The target is a helix-hairpin-helix domain-containing protein from Usitatibacter palustris, possibly a single domain of it: MDETPKELFMRTLKVEPSIAGELEAAGFTCLDEVAYVPQDELLEVANVPEAQLLELRRMARIYLLSAESGDSSGMPDV

The starting binder is an antibody Fv: VH: QVQLQQSGPELEKPGASVKISCKASGYTFTNHILNWVKQSHGKSLEWIGLIFPDSGYASYNQKFRGKATLTVDKSSSTAYMDLLSLTSEDSAVYFCARYERRERSLAYWGSGTPVTVSS VL: DIELTQSPAIMSASPGEKVTMTCSASSSVESIHWYQQKSGTSPKRWIYDTSKLASGVPGRFSGSGSGNSYSLTISSVEAEDDATYYCQQANGYPYTFGSGTKVEIK

The two are predicted to dock like this:
């Protein structure tokens, strides 16, 4: 079963459904995008404080680095 | 107008390497993800990977790890793909394409770079 | 990997005919995109997010579907519709394309 972006964000970023839903509504589909889209684009996510969005970026980057050191089913290597 | 101008056709020997360029114009280069796609002999399209130009972070189809390397030069608004250890299976047309994140699709495609590998 | 199966591989149509082609996904996806490619040219985005027409695409084109099953319909084909149409998913890596439906206009 494929995981939705909302489910992915809840699992990997440890966020509430409402925040995961706001990321999905803003068009984010994977951690790569949370980590690496232009900051202005990340900070346009509605109803989430900017400081929290920047923390989610940091967590996404950390997650991607650990997944790069090992296999992660359904995740990109880099 | 958004344009992705790719380098011209390549003819190479097996075992050689080639570097294909994709020069972007008409938009802010660092603001958009670029994808690379292979099309073999008018067959179906294969996704090679993508790159975030601001950071240089790239994600690859597992099938192309060790074959393709994606880079950018921000100062010239140009993306590059290196293909290593060429074989006849690498003969194809290679496209760069700009990903539109809100639309989850490839809205703008490059002109295409034919690569021919012959013995 | 999500495999996309397009049907038919090749079809012929006369101007004015309605044609429908399908794209079947091996796993459920949220949306499918369609690209038109004419011989010797780059693909062009044609339909995105299942049903939204790209800029400049004629209203005779439509897209529909959900889950595993998607389609592209041309209500009344014209000579300029002679091309190959590819479906694509970007729901998860690796992104994948169907093998294409070649539409030949008589």
């Amino acid at each position: 079963m494929d995981e939705t972006p909302k489910e992915l964000f809840m699992r990997t970023l440890k966020v509430e459904p409402s925040i995961a839903g706001e990321l999905e509504a803003a068009g984010f589909t994977c951690l790569d995008e949370v980590a690496y889209v232009p900051q202005d684009e990340l900070l346009e996510v509605a109803n989430v404080p900017e400081a929290q969005l920047l923390e989610l970026r940091r967590m996404a980057r950390i997650y991607l680095l650990s997944a790069e050191s090992g296999d992660s089913s359904g995740m990109p290597d880099v | 107008q958004v344009q992705l101008q790719q380098s011209g056709p390549e003819l190479e020997k097996p075992g050689a390497s080639v570097k294909i360029s994709c020069k972007a114009s008409g938009y802010t280069f660092t603001n958009h993800i670029l994808n690379w796609v292979k099309q073999s002999h008018g067959k179906s399209l294969e996704w090679i990977g993508l790159i975030f130009p601001d950071s240089g972070y790239a994600s690859y189809n597992q099938k192309f790890r060790g074959k393709a390397t994606l880079t950018v030069d921000k100062s010239s608004s140009t993306a590059y793909m290196d293909l290593l250890s060429l074989t006849s299976e690498d003969s194809a047309v290679y496209f760069c394409a700009r990903y539109e994140r809100r639309e989850r699709s490839l809205a703008y495609w490059g002109s295409g770079t034919p690569v021919t590998v012959s013995s | 990997d999500i495999e996309l199966t397009q049907s038919p591989a090749i079809m012929s149509a006369s101007p004015g005919e309605k044609v429908t082609m399908t794209c079947s996904a091996s796993s459920s996806v949220e949306s499918i995109h369609w690209y038109q490619q004419k011989s010797g040219t780059s693909p062009k985005r044609w339909i995105y997010d299942t049903s939204k027409l790209a800029s400049g695409v004629p209203g005779r084109f439509s897209g529909s579907g959900s889950g595993n099953s998607y389609s592209l319909t041309i209500s009344s084909v014209e000579a300029e519709d002679d091309a190959t149409y590819y479906c694509q998913q970007a729901n998860g890596y690796p992104y994948t394309f169907g093998s294409g439906t070649k539409v030949e206009i008589k």

Heavy- and light-chain residues carry the prefixes H: and L: and are numbered sequentially along each chain; target residues have no prefix. Every structure and binding effect described here is computed, not measured.

The site is an acidic surface of helices and loops. In CDR-H2, H:F52 lies against D32, E33, Y36 and V37, H:Y57 against D32, Y36 and V78, and H:S55 against Y36. D32 takes hydrogen bonds from H:S59 and from L:Y93 in CDR-L3. In CDR-H3, H:R101 hydrogen-bonds to the backbone of A26 and G27, rests on F28 and E33, and forms a salt bridge with E41, while H:R104 touches T29. L:E30 in CDR-L1 sits near the like-charged E24. This Fv is the first working design, and each variant is compared with the working design from which it is made.

The first variant combines H:F52L and H:R101N and is far inferior by the score. No reliable pose is predicted. Leucine lacks the flat ring that covers Y36 and its neighbours, and asparagine has neither the reach nor the charge to pair with E41. Either loss could be responsible.

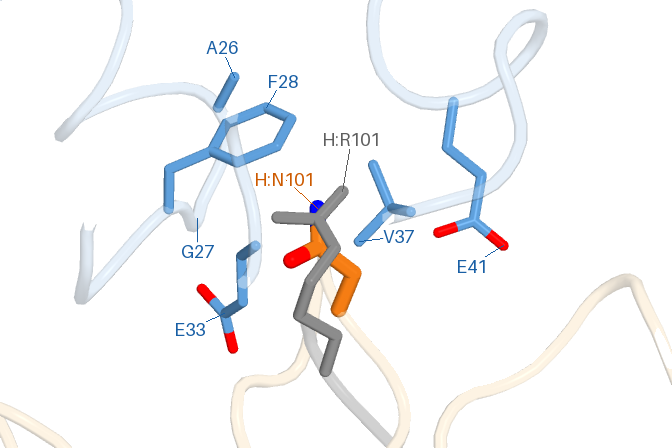
H:R101N is shown near A26, G27, F28, E33 and E41, with the old side chain gray, the new one orange and the target's residues blue. Here and below, any dashes link polar atoms that lie close in one sampled model; some don't hold up in repeat predictions, and the text doesn't count them.

With H:Y57V alone, the variant is far inferior by the score. The tyrosine spans D32, Y36 and V78, whereas the valine variant finds no dependable placement. A short, branched side chain probably cannot cover the same surface.

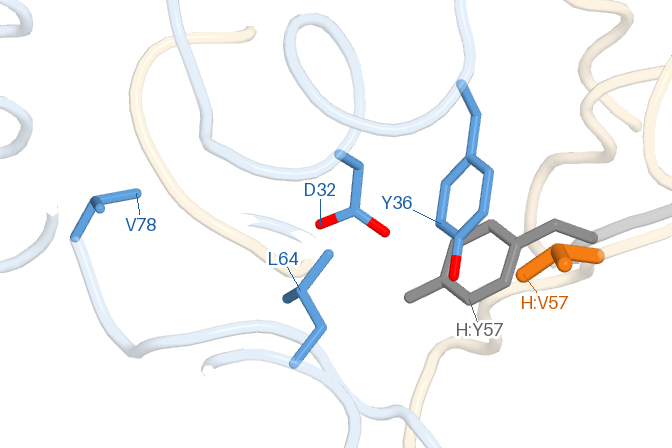
H:Y57V is shown with D32, Y36, L64 and V78.

L:N91Y gives a variant that is superior by the score. The asparagine in CDR-L3 has no lasting contact, but tyrosine reaches T4 and P5, and aromatic rings generally sit well against proline. This added surface apparently outweighs the loss of the hydrogen bond from H:R101 to G27. The variant becomes the working design.

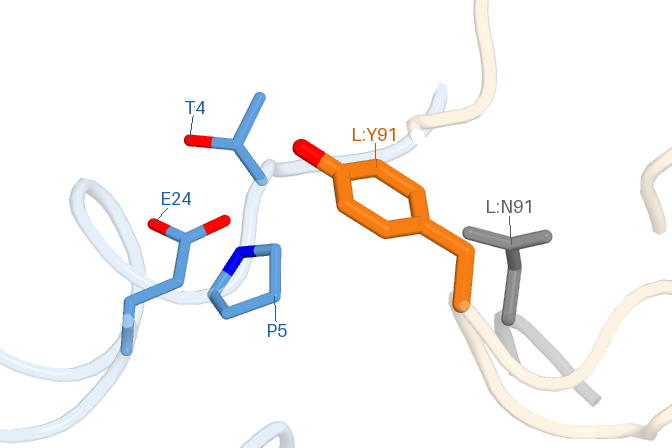
L:N91Y is shown with T4, P5 and E24.

Together, H:Y57L and H:R101E are far inferior by the score. The complex cannot be modelled with confidence. Leucine removes the ring beside D32 and Y36, and glutamate puts negative charge where arginine met E33 and E41, so both are plausible causes.

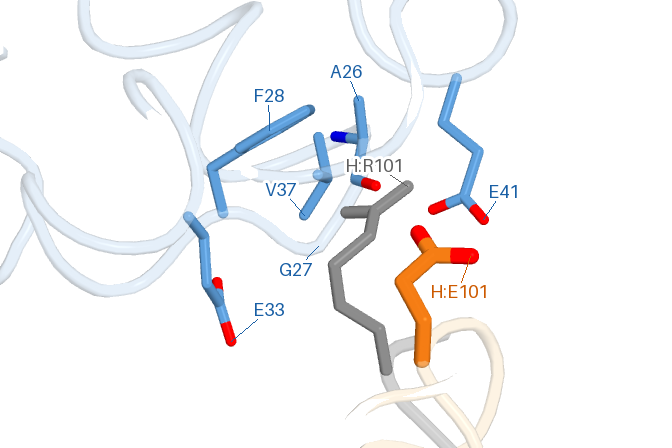
H:R101E is shown near F28, E33 and E41, with the variant laid onto the earlier design's pose.

The next variant carries H:I33E, H:R101S and L:Y93T, and by the score it is far inferior. The Fv docks differently. H:E33 in CDR-H1 pairs with R61, whereas the isoleucine only grazed the target's E33. H:S101 merely brushes A35 and R57, and L:T93 hydrogen-bonds to E68 instead of D32. These new contacts seem a poor exchange for those of the arginine and tyrosine.

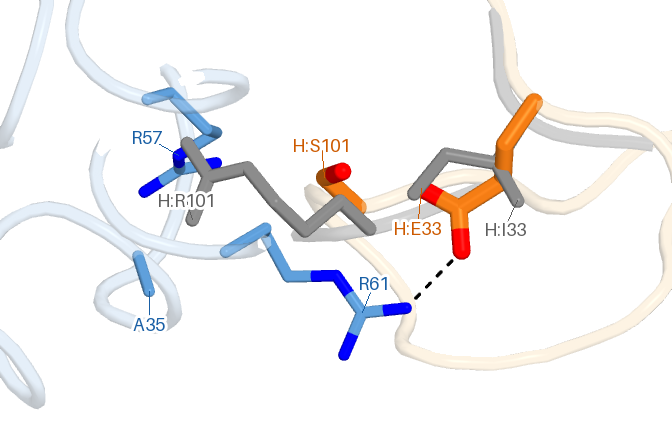
H:R101S and H:I33E are shown with A35, R57 and R61, with the old binder laid onto the new pose.

Pairing H:R104K with L:Y91S is inferior by the score. Lysine keeps the contact with T29 but not the arginine's hydrogen bond to the E24 backbone, and serine gives up T4 and P5. The pose shifts, H:R101 regains its bond to G27, and L:Y93 leaves C30. Losing the ring at L:91 probably contributes, so the conservative exchange at H:104 cannot be judged separately.

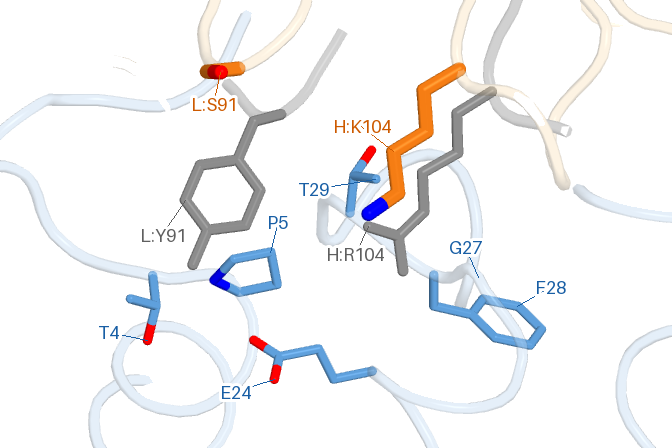
H:R104K and L:Y91S are shown with T4, P5, E24 and T29.

H:R101G with H:R104D is far inferior by the score, and no convincing pose emerges. Glycine has no side chain to offer A26, F28 or E41, and aspartate brings an acid toward E24 and T29. Replacing two positive charges with one negative charge probably suits this acidic surface badly.

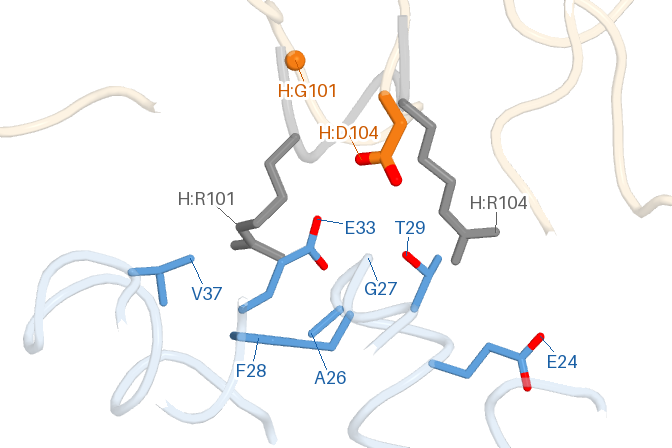
H:R101G and H:R104D are shown near E24, F28, T29 and E33, with the variant laid onto the earlier design's pose.

A variant bearing H:I33L and H:Y57E is far inferior by the score. Its placement is uncertain. The first substitution is a mild change at a marginal contact with E33, while the second trades the ring on D32 and Y36 for a carboxylate. The second is the likelier cause, since H:Y57V alone also unsettles the complex.

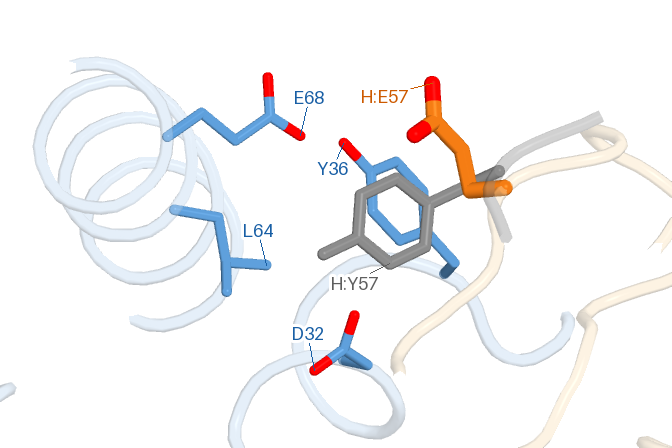
H:Y57E is shown with D32, Y36, L64 and E68.

Combining H:F52W, L:Y93I and L:Y95L proves far inferior by the score. The model settles on no trustworthy pose. Tryptophan may be too bulky for the phenylalanine's place against E33, Y36 and V37, and isoleucine cannot hydrogen-bond to D32. L:Y95 only skims T29 and E33, so it has less to lose, although none of the three is tested alone.

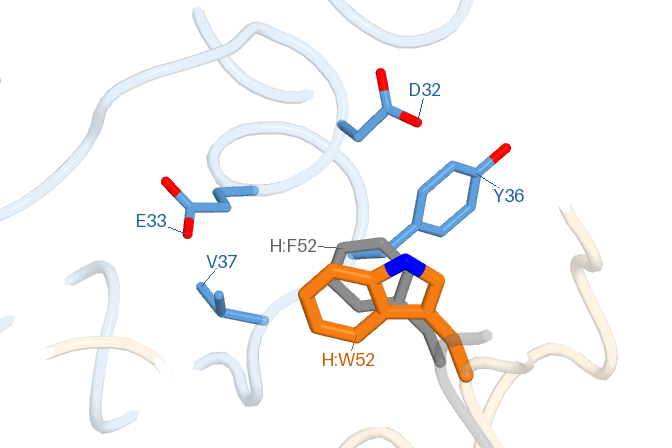
H:F52W is shown with D32, E33, Y36 and V37.

When H:N31Q accompanies H:R104N, the variant is far inferior by the score. Again the pose is unresolved. H:N31 makes only glancing contact with P38 and E41, and glutamine keeps its amide chemistry. Suspicion therefore falls on H:104, where a short, neutral side chain replaces one that reaches T29 and the E24 backbone.

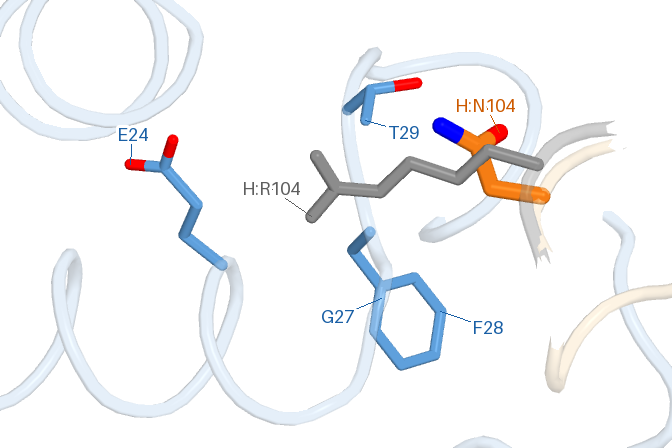
H:R104N is shown near E24, G27, F28 and T29, with the variant laid onto the earlier design's pose.

H:F52T, H:S59G and L:Y93M together yield a variant far inferior by the score. All three original residues contact D32, and the substitutions remove two rings and both hydroxyls that bond to it. Stripping so much from one patch may explain why no credible pose remains.

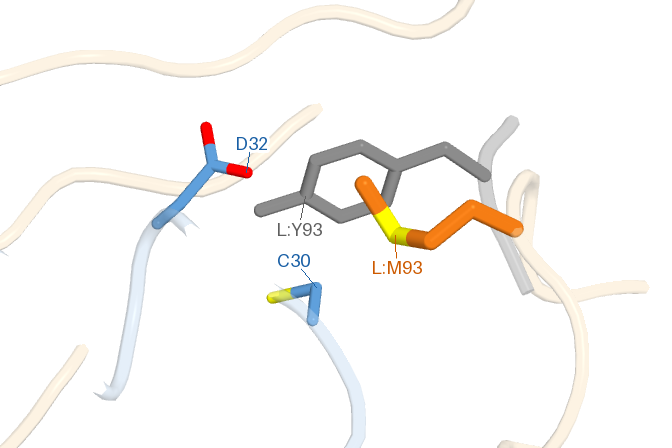
L:Y93M is shown with C30 and D32.

On its own, H:R101L is inferior by the score. Leucine lies against G27, F28 and E33, much as the arginine's hydrocarbon stem might, but it cannot bond to A26 or pair with E41. Elsewhere, H:R104 gains contact with G27 and L:Y93 loses its hydrogen bond to D32. Nonpolar bulk thus seems enough to keep a pose, while the charged tip adds to predicted binding.

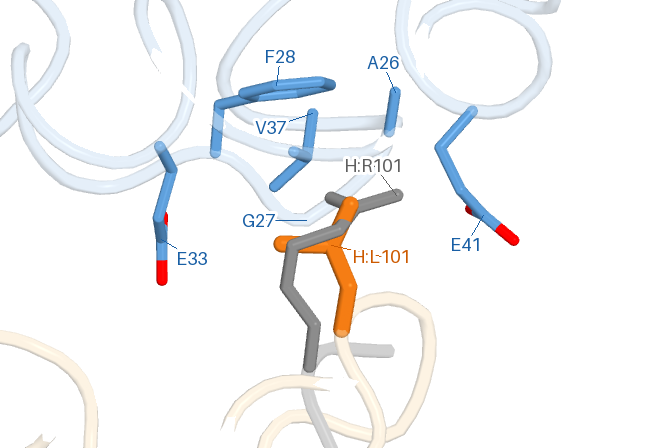
H:R101L is shown with A26, G27, F28, E33 and E41.

The variant with H:N31K, H:F52L and H:Y57I is far inferior by the score. It has no well-defined pose. Lysine might suit the nearby E41, but any benefit is probably swamped by making both CDR-H2 rings on D32 and Y36 aliphatic.

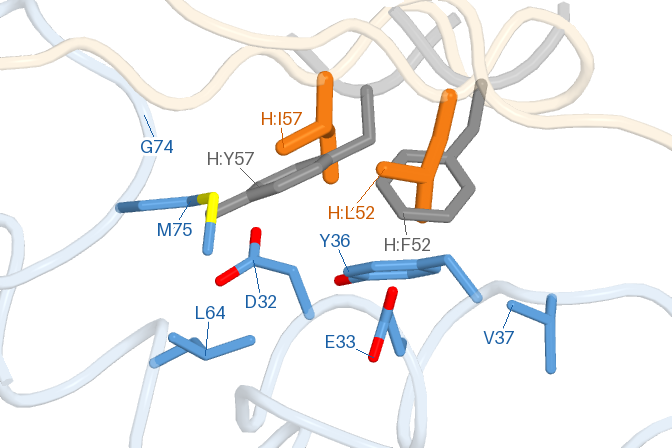
H:F52L and H:Y57I are shown with D32, E33, Y36 and V37.

Introducing H:I33E, L:G92K and L:Y95L makes the variant superior by the score. Where glycine had no stable contact, L:K92 runs along D2, E3 and T4 and hydrogen-bonds to the D2 backbone. The pose shifts, bringing L:Y91 onto E24 and moving L:Y93 from D32 to T29. L:L95 loses the tyrosine's faint contacts, and H:E33 sits near the like-charged E33, so the contacts suggest no benefit from either. A long, basic side chain beside the acidic N-terminus is the likeliest source of the gain, but all three substitutions enter the working design together.

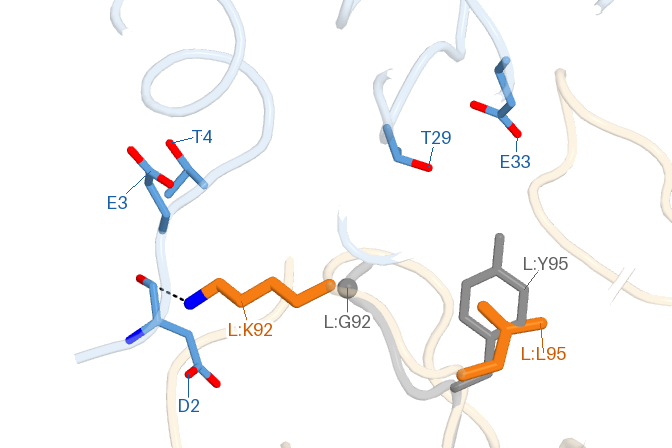
L:G92K and L:Y95L are shown with D2, E3, T4, T29 and E33.

H:L50Y combined with L:Y91R is far inferior by the score. H:Y50 in CDR-H2 gains packing and a hydrogen bond at D32, which leucine did not hold. L:R91, however, keeps only T4, losing the tyrosine's contact with P5 and its hydrogen bond to E24. As the pose shifts, L:K92 forms a salt bridge with D2 but leaves E3 and T4. The new polar bonds apparently do not repay the lost packing.

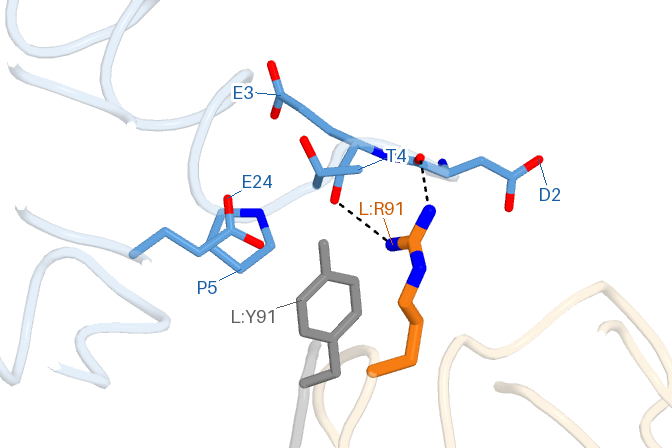
L:Y91R is shown with D2, E3, T4, P5 and E24.

By the score, the combination of H:R101L, L:K92L and L:Y93F is inferior. H:L101 spreads over G27, F28, E33, V37 and E41 but again lacks the arginine's hydrogen bond and salt bridge. L:L92 only brushes the segment that lysine lay along, and L:F93 keeps C30 but not T29. L:E30 is no longer close to E24, yet that relief seems too small to offset the lost polar contacts.

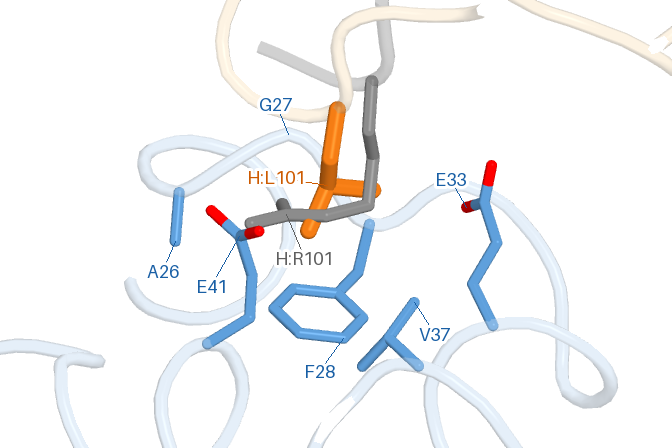
H:R101L is shown with G27, F28, E33, V37 and E41.

L:E30K and L:S31Y produce a variant that is superior by the score. Lysine removes the like-charge pairing with E24, although it scarcely touches that residue. L:Y31 packs against E24 and hydrogen-bonds to it, which serine did not, taking over both roles from L:Y91. In the shifted pose, H:R101 gains contact with G27, and H:R104 hydrogen-bonds to T29 and the F28 backbone. Charge relief and new contacts may both help, and both substitutions are kept.

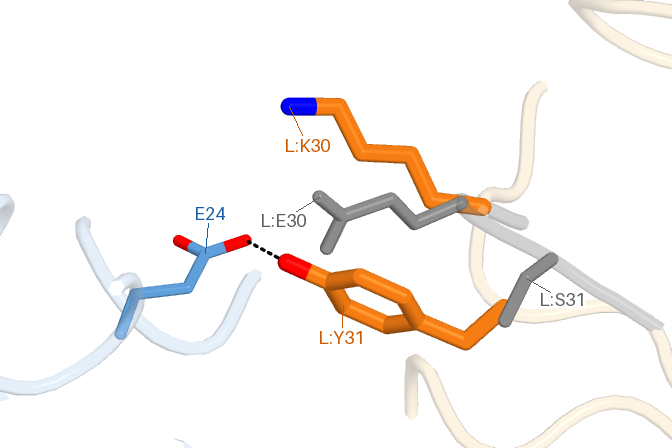
L:S31Y and L:E30K are shown with E24.

This working design is the best overall and is far superior to the start by the score. It carries H:I33E, L:E30K, L:S31Y, L:N91Y, L:G92K and L:Y95L: VH: QVQLQQSGPELEKPGASVKISCKASGYTFTNHELNWVKQSHGKSLEWIGLIFPDSGYASYNQKFRGKATLTVDKSSSTAYMDLLSLTSEDSAVYFCARYERRERSLAYWGSGTPVTVSS VL: DIELTQSPAIMSASPGEKVTMTCSASSSVKYIHWYQQKSGTSPKRWIYDTSKLASGVPGRFSGSGSGNSYSLTISSVEAEDDATYYCQQAYKYPLTFGSGTKVEIK

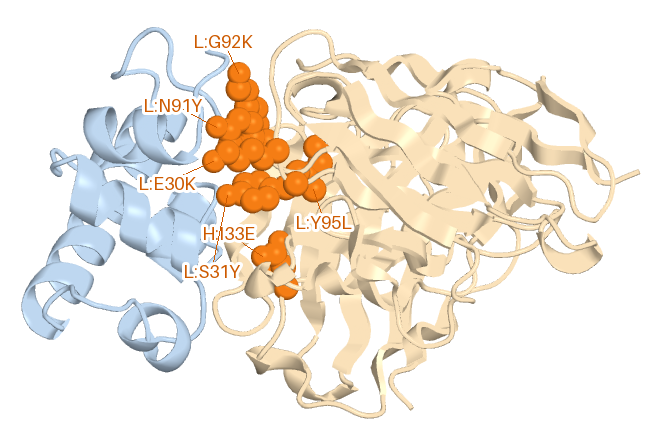
The final complex is shown with the target pale blue, the binder pale orange and the side chains that differ from the start as orange spheres.

The predictions favor an aromatic core with basic residues around it. H:F52 and H:Y57 cover D32 and Y36, and the hydroxyls of H:Y57 and H:S59 bond to D32. Every variant replacing either ring is far inferior, although only H:57 is tested alone. H:101 and H:104 appear to need arginine, whose length and charged tip serve E41 and the loop leading from E24 to T29. The confidently modelled final interface also has salt bridges from H:R102 to E44 and from the framework residue H:R65 to D77.

On the light chain, the predictions favor tyrosine at L:91 against T4 and P5, at L:31 against E24, and at L:93 against T29 and C30, with lysine at L:92 along the acidic N-terminus. They disfavor shrinking the central rings, neutralizing the CDR-H3 arginines, and placing acids at H:57, H:101, H:104 or, probably, L:30. The acid at H:33 is tolerated, but nothing shows that it helps.